Editing an antibody against a four-helix bundle

The starting design is an antibody Fv, with a heavy and a light variable domain, set against a four-helix bundle protein from an Acidobacteriota bacterium. The structures here are predictions, and every verdict on binding is drawn from them rather than from measurement.

Target, possibly one domain of a larger protein: MAILTDLVVWQLADELRNEVFRLVGAERVHGDFRFRDQIRSAVSGVAANIAEGYGRRSHAEFARFLDFAMGSLRETENWLLDGAARGYWTSKQTSSAKLLCKRLTVALNNLRKYLRSTQTP

Starting design: VH: EVQLVESGGGLVQPGGSLRLSCAASGFTSSDYIDHWVRQAPGKGLEWVAYIFTEIGATSYADSVKGRFTISADTSKNTAYLQMNSLRAEDTAVYYCAREDLGYFNGYLQGLQYWGQGTLVTVSS VL: DIQMTQSPSSLSASVGDRVTITCRASQSIYNFLAWYQQKPGKAPKLLIYSASSLQSGVPSRFSGSRSGTDFTLTISSLQPEDFATYYCQQDFYHNYVTFGQGTKVEIK

Residues are numbered sequentially along each chain. Binder residues are marked heavy or light, and all others belong to the target.

The Fv straddles helices from opposite ends of the target's sequence. Heavy Ile33, Tyr50, Phe52 and Ile55 gather around Leu99. Heavy Asp31 and Glu54 form salt bridges with Lys102, as heavy Glu99 does with Arg103. The light chain lies mainly along the stretch from Asp6 to Glu15, with light Phe92 reaching across from Leu12 to Leu100 and Arg103.

Each variant is built on the running best and compared with it. Its edits are kept only if it scores higher.

1. Q: What does heavy L108V, in CDR-H3, do to the starting design? A: It scores about level, and the start remains the running best. Heavy Leu108 rests against Leu12, whereas the shorter valine finds no consistent partner. Light Phe92 also leaves Leu100 and Arg103, while the light Tyr93 backbone gains a hydrogen bond to Glu15. The calculation tolerates this rearrangement.

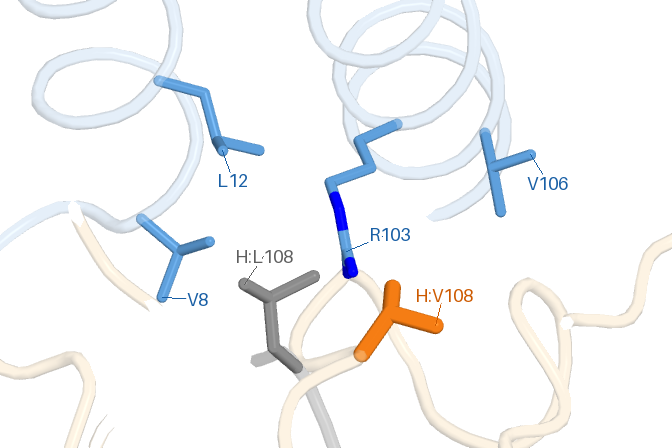
Heavy L108V near Val8, Leu12, Arg103 and Val106, with the old side chain gray, the new one orange and target residues blue. Each close-up shows one of several predicted models, with close polar atoms joined by dashes; some don't hold up in repeat predictions, and the text doesn't count them.

2. Q: How do heavy I55V in CDR-H2 and light N31S in CDR-L1 fare together? A: The variant is a better predicted binder and becomes the running best. Heavy Val55 keeps isoleucine's contact with Lys98 but lets go of Leu99. Light Ser31 gives up asparagine's hydrogen bond to the Asp6 backbone, keeps the backbone bond to Gln11 and adds a side-chain bond there. Serine's short hydroxyl may suit that glutamine, but neither edit can be credited separately.

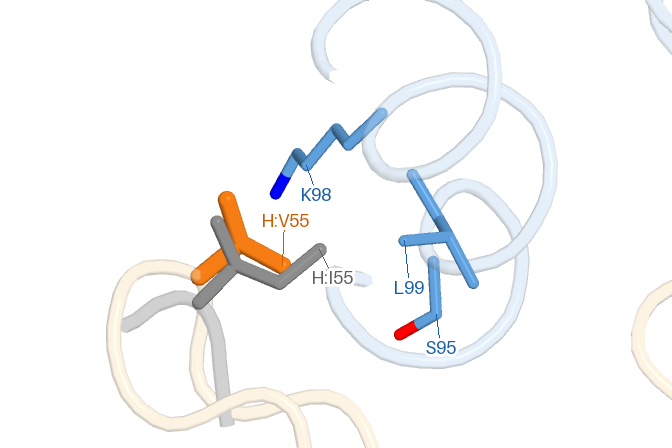
Heavy I55V beside Ser95, Lys98 and Leu99.

3. Q: What follows from heavy G102N, in CDR-H3? A: It scores above the running best and is carried forward. Both glycine and asparagine only graze Val106 and Asn110, so direct contacts do not explain the gain. Elsewhere, heavy Val55 and Ala57 settle against Leu99, and the light His94 backbone bonds to Glu15. Replacing a flexible glycine may steady the loop.

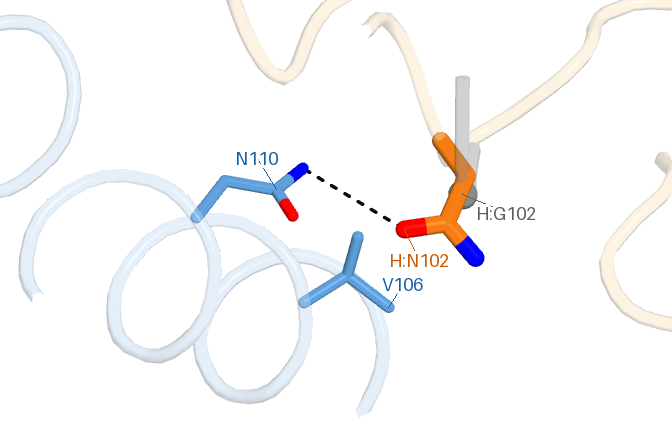
Heavy G102N near Val106 and Asn110.

4. Q: How does the calculation treat heavy A57H, in CDR-H2? A: It shows no real preference, so alanine stays. Histidine keeps alanine's packing against Ser95 and Leu99, reaches Ser96 and hydrogen-bonds to Ser95. Meanwhile heavy Val55 loses Leu99, and the light His94 backbone loses Glu15. Gains and losses may cancel.

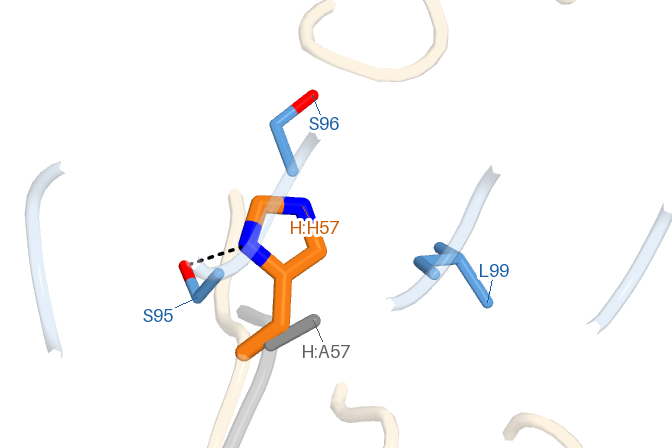
Heavy A57H with Ser95, Ser96 and Leu99.

5. Q: What comes of pairing heavy D31N in CDR-H1 with heavy Y107F in CDR-H3? A: The pair is disfavored by the calculation. Neutral heavy Asn31 offers Lys102 only a hydrogen bond, where aspartate packs against it and forms a salt bridge. Heavy Phe107 retains tyrosine's contacts with Val8 and Ala107 and adds Leu111. The lost charge pairing is a plausible cause, though the edits are not tested apart.

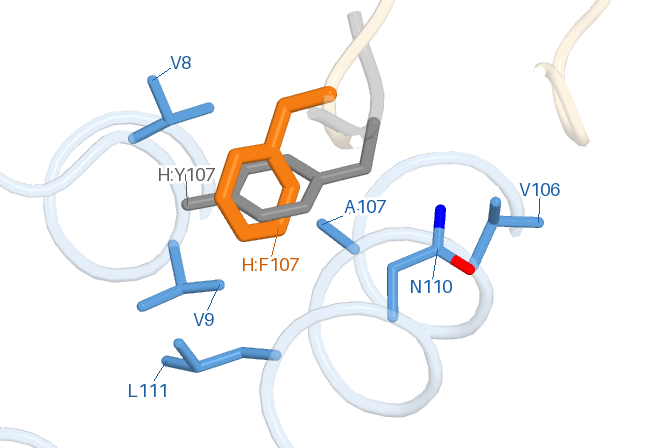
Heavy Y107F among Val8, Ala107, Leu111 and their neighbors.

6. Q: Where do heavy G106D in CDR-H3 and light S31F in CDR-L1 leave the design? A: It scores far below the running best. Beforehand, heavy Gly106 just brushes Asn110 and light Ser31 hydrogen-bonds to Gln11. The variant cannot be placed reliably on the target, so its contacts are unknown. A bulky ring may crowd Gln11, or aspartate may disturb a loop shape that glycine allows.

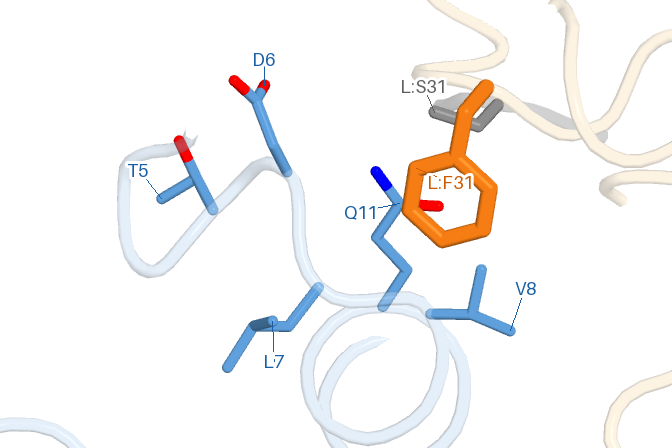
Light S31F, laid onto the earlier design's pose, near Thr5, Asp6, Val8 and Gln11.

7. Q: What is the effect of heavy E99F, at the base of CDR-H3? A: The variant is a much poorer predicted binder. Glutamate forms a salt bridge with Arg103, while phenylalanine makes no lasting target contact. Light Phe92 also shifts from Leu100 and Arg103 toward Glu15. The arginine appears to need its acidic partner, and a neutral ring cannot fill that role.

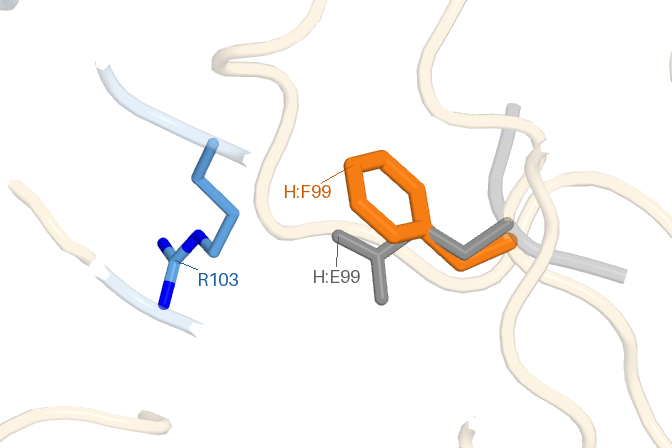
Heavy E99F beside Arg103.

8. Q: How does light Y30N, in CDR-L1, compare? A: It scores below the running best. Tyrosine lies against Gln11 and Asp14 and hydrogen-bonds to the aspartate. Asparagine keeps only the Gln11 contact. It can donate hydrogen bonds too, but is probably too short to reach Asp14.

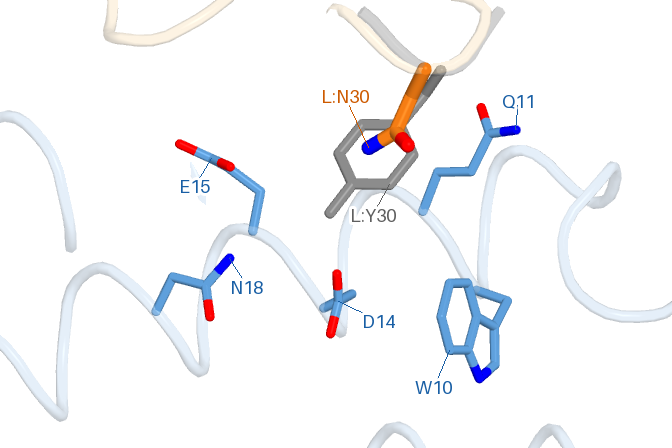
Light Y30N with Gln11, Asp14 and nearby residues.

9. Q: And light Y30T, at the same position? A: The calculation strongly disfavors it. Threonine touches Gln11 but loses tyrosine's hold on Asp14, and the neighboring light Ser31 loses its backbone bond to Gln11. A hydroxyl on a short, branched side chain seems a poor substitute for one at the tip of a ring.

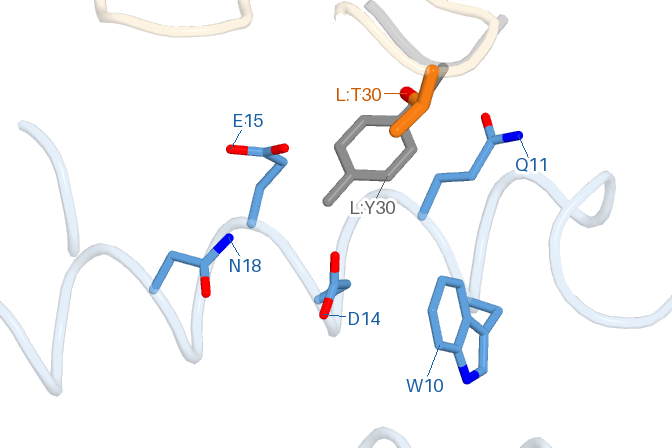
Light Y30T facing Trp10, Gln11, Asp14, Glu15 and Asn18.

10. Q: What happens with heavy L101V, in CDR-H3? A: The result is a poorer predicted binder. Leucine packs against Arg103, whereas valine only skims Lys102, Arg103 and Val106. Heavy Leu108 picks up a contact with Arg103, apparently without making up the loss. Arginine has a long hydrocarbon stem, which leucine's extra reach probably covers better.

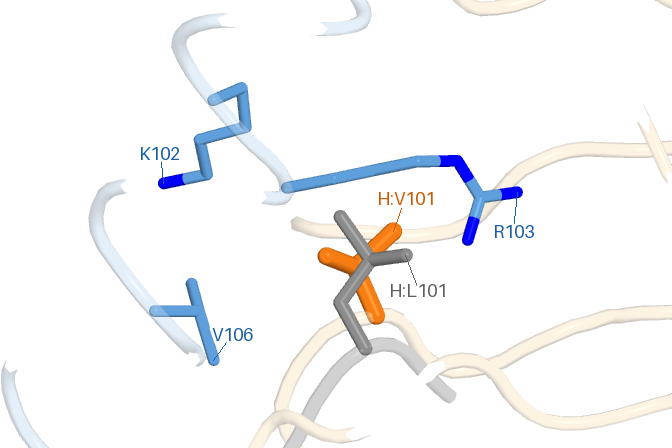
Heavy L101V near Lys102, Arg103 and Val106.

11. Q: How does light Y30R, in CDR-L1, fare? A: It scores far below the running best. Arginine keeps the Gln11 contact and forms a salt bridge with Asp14, but lacks tyrosine's packing against that aspartate. Light Ser31 loses its backbone bond to Gln11, and heavy Val55 and Ala57 leave Leu99. Together with asparagine and threonine, this suggests that the ring's fit matters more here than opposite charge.

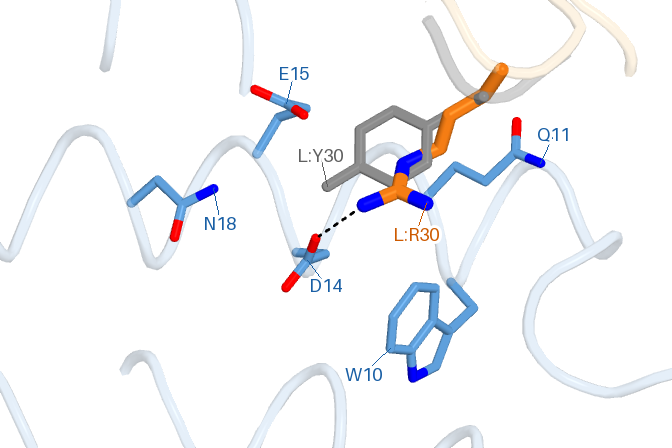
Light Y30R with Gln11, Asp14 and surrounding residues.

12. Q: What does light N95Y, in CDR-L3, bring? A: Predicted binding is about unchanged, and asparagine stays. Tyrosine still lies against Ser96 but trades the hydrogen bond there for one to Glu19, which it also packs against. One polar partner seems to serve about as well as the other.

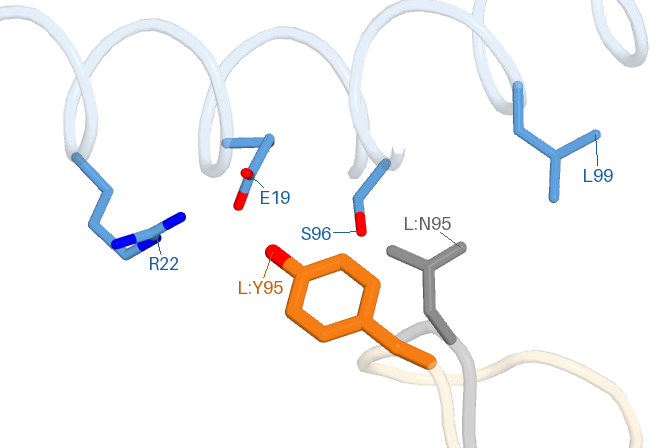
Light N95Y among Glu19, Arg22, Ser96 and Leu99.

13. Q: What about heavy G56S, in CDR-H2? A: It is neither favored nor disfavored, so glycine remains. Both residues sit at the fringe, scarcely meeting Ser95, which may explain the tolerance. Light Phe92 moves off Leu100 and Arg103 here too, so that shift alone need not carry a penalty.

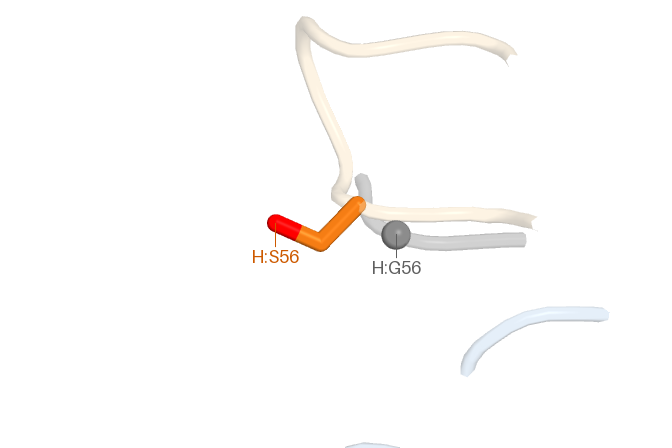
Heavy G56S, with no target residue close enough to be drawn.

14. Q: How is light S31L, in CDR-L1, received? A: The calculation disfavors it. The backbone bond to Gln11 survives, but leucine replaces serine's side-chain hydrogen bond with plain packing. This isolated edit suggests that the glutamine prefers a small polar partner to a larger hydrophobic one.

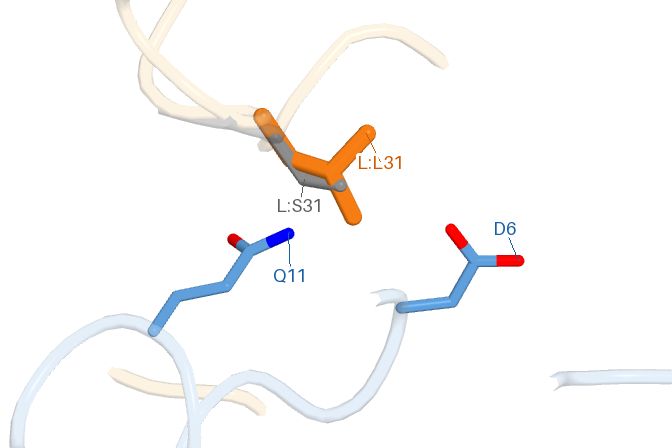
Light S31L beside Asp6 and Gln11.

15. Q: What results from heavy Y107R in CDR-H3 together with light S50P in CDR-L2? A: This variant is a poorer predicted binder. Heavy Tyr107 rests on Val8 and Ala107, while arginine finds no stable contact. Light Pro50, like serine, hardly reaches Val8. A charge may suit this nonpolar patch badly, or proline may strain its loop, and the pairing cannot tell us which.

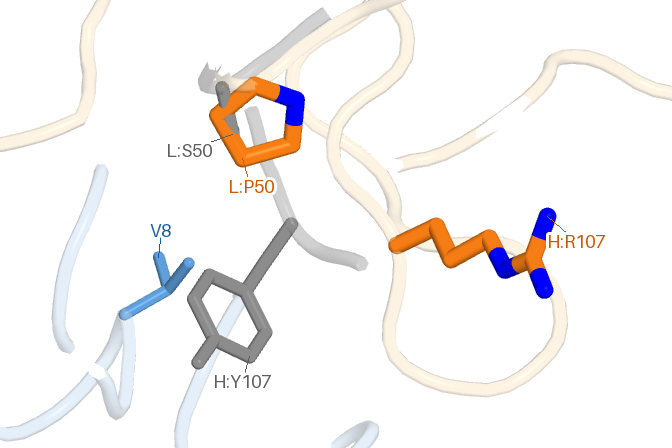
Heavy Y107R and light S50P near Val8, with the old binder laid onto the new pose.

16. Q: How does heavy A57H in CDR-H2 do when joined by heavy Y107S in CDR-H3? A: The pair scores about the same as the running best and is not kept. Heavy His57 again adds a hydrogen bond to Ser95 and contact with Ser96. Heavy Ser107 loses Ala107 and only grazes Val8, while light Asp91 gains a salt bridge with Arg103. Since histidine alone is also neutral, the tyrosine ring looks dispensable, at least in this combination.

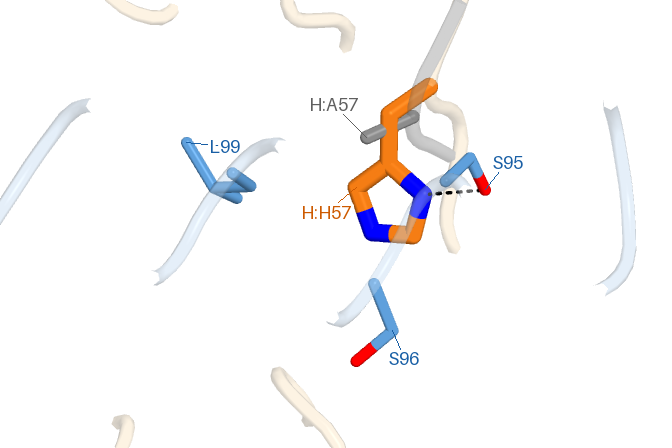
Heavy A57H against Ser95, Ser96 and Leu99.

17. Q: What does heavy Y50W, in CDR-H2, do? A: It scores below the running best. Tryptophan packs against Leu99 as tyrosine does, but heavy Val55 and Ala57 lose that leucine, and heavy Ala57 also loses Ser95. The larger ring may push its neighbors away from the target.

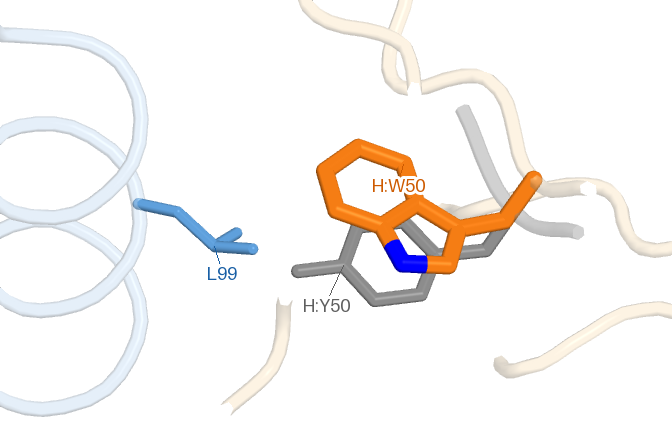
Heavy Y50W beside Leu99.

The best design overall is variant 3, carrying heavy I55V, heavy G102N and light N31S. It is a far better predicted binder than the start, although confidence in its modelled interface is only moderate.

Final design: VH: EVQLVESGGGLVQPGGSLRLSCAASGFTSSDYIDHWVRQAPGKGLEWVAYIFTEVGATSYADSVKGRFTISADTSKNTAYLQMNSLRAEDTAVYYCAREDLNYFNGYLQGLQYWGQGTLVTVSS VL: DIQMTQSPSSLSASVGDRVTITCRASQSIYSFLAWYQQKPGKAPKLLIYSASSLQSGVPSRFSGSRSGTDFTLTISSLQPEDFATYYCQQDFYHNYVTFGQGTKVEIK

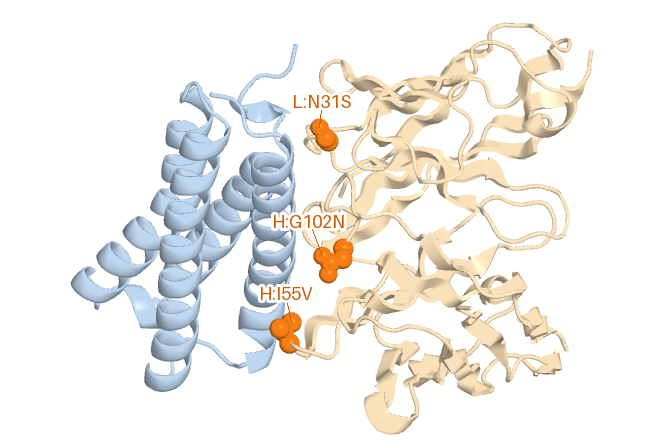
The whole final complex, with the target pale blue, the binder pale orange and side chains that differ from the start as orange spheres.

What does this target want from a binder? On its N-terminal helix, the predictions favor tyrosine at light 30, lying across Gln11 and bonding to Asp14, and a small polar residue such as serine at light 31. Shorter side chains or arginine at light 30, and hydrophobic bulk at light 31, are best avoided.

On the C-terminal helix, they favor glutamate at heavy 99 and leucine at heavy 101 to hold Arg103. Lys102 is met by heavy Asp31 and Glu54, although the evidence for keeping the aspartate comes only from a paired edit. Leu99 takes a cluster of nonpolar and aromatic side chains, in which tyrosine is preferred to tryptophan at heavy 50.

Asparagine is favored over glycine at heavy 102, despite little direct contact. Heavy 56, 57 and 108 and light 95 tolerate the substitutions tried, and added contacts there bring no predicted gain. Above all, the calculation favors keeping the acid and the leucine at Arg103, the tyrosine at Asp14 and a hydrogen-bonding partner at Gln11.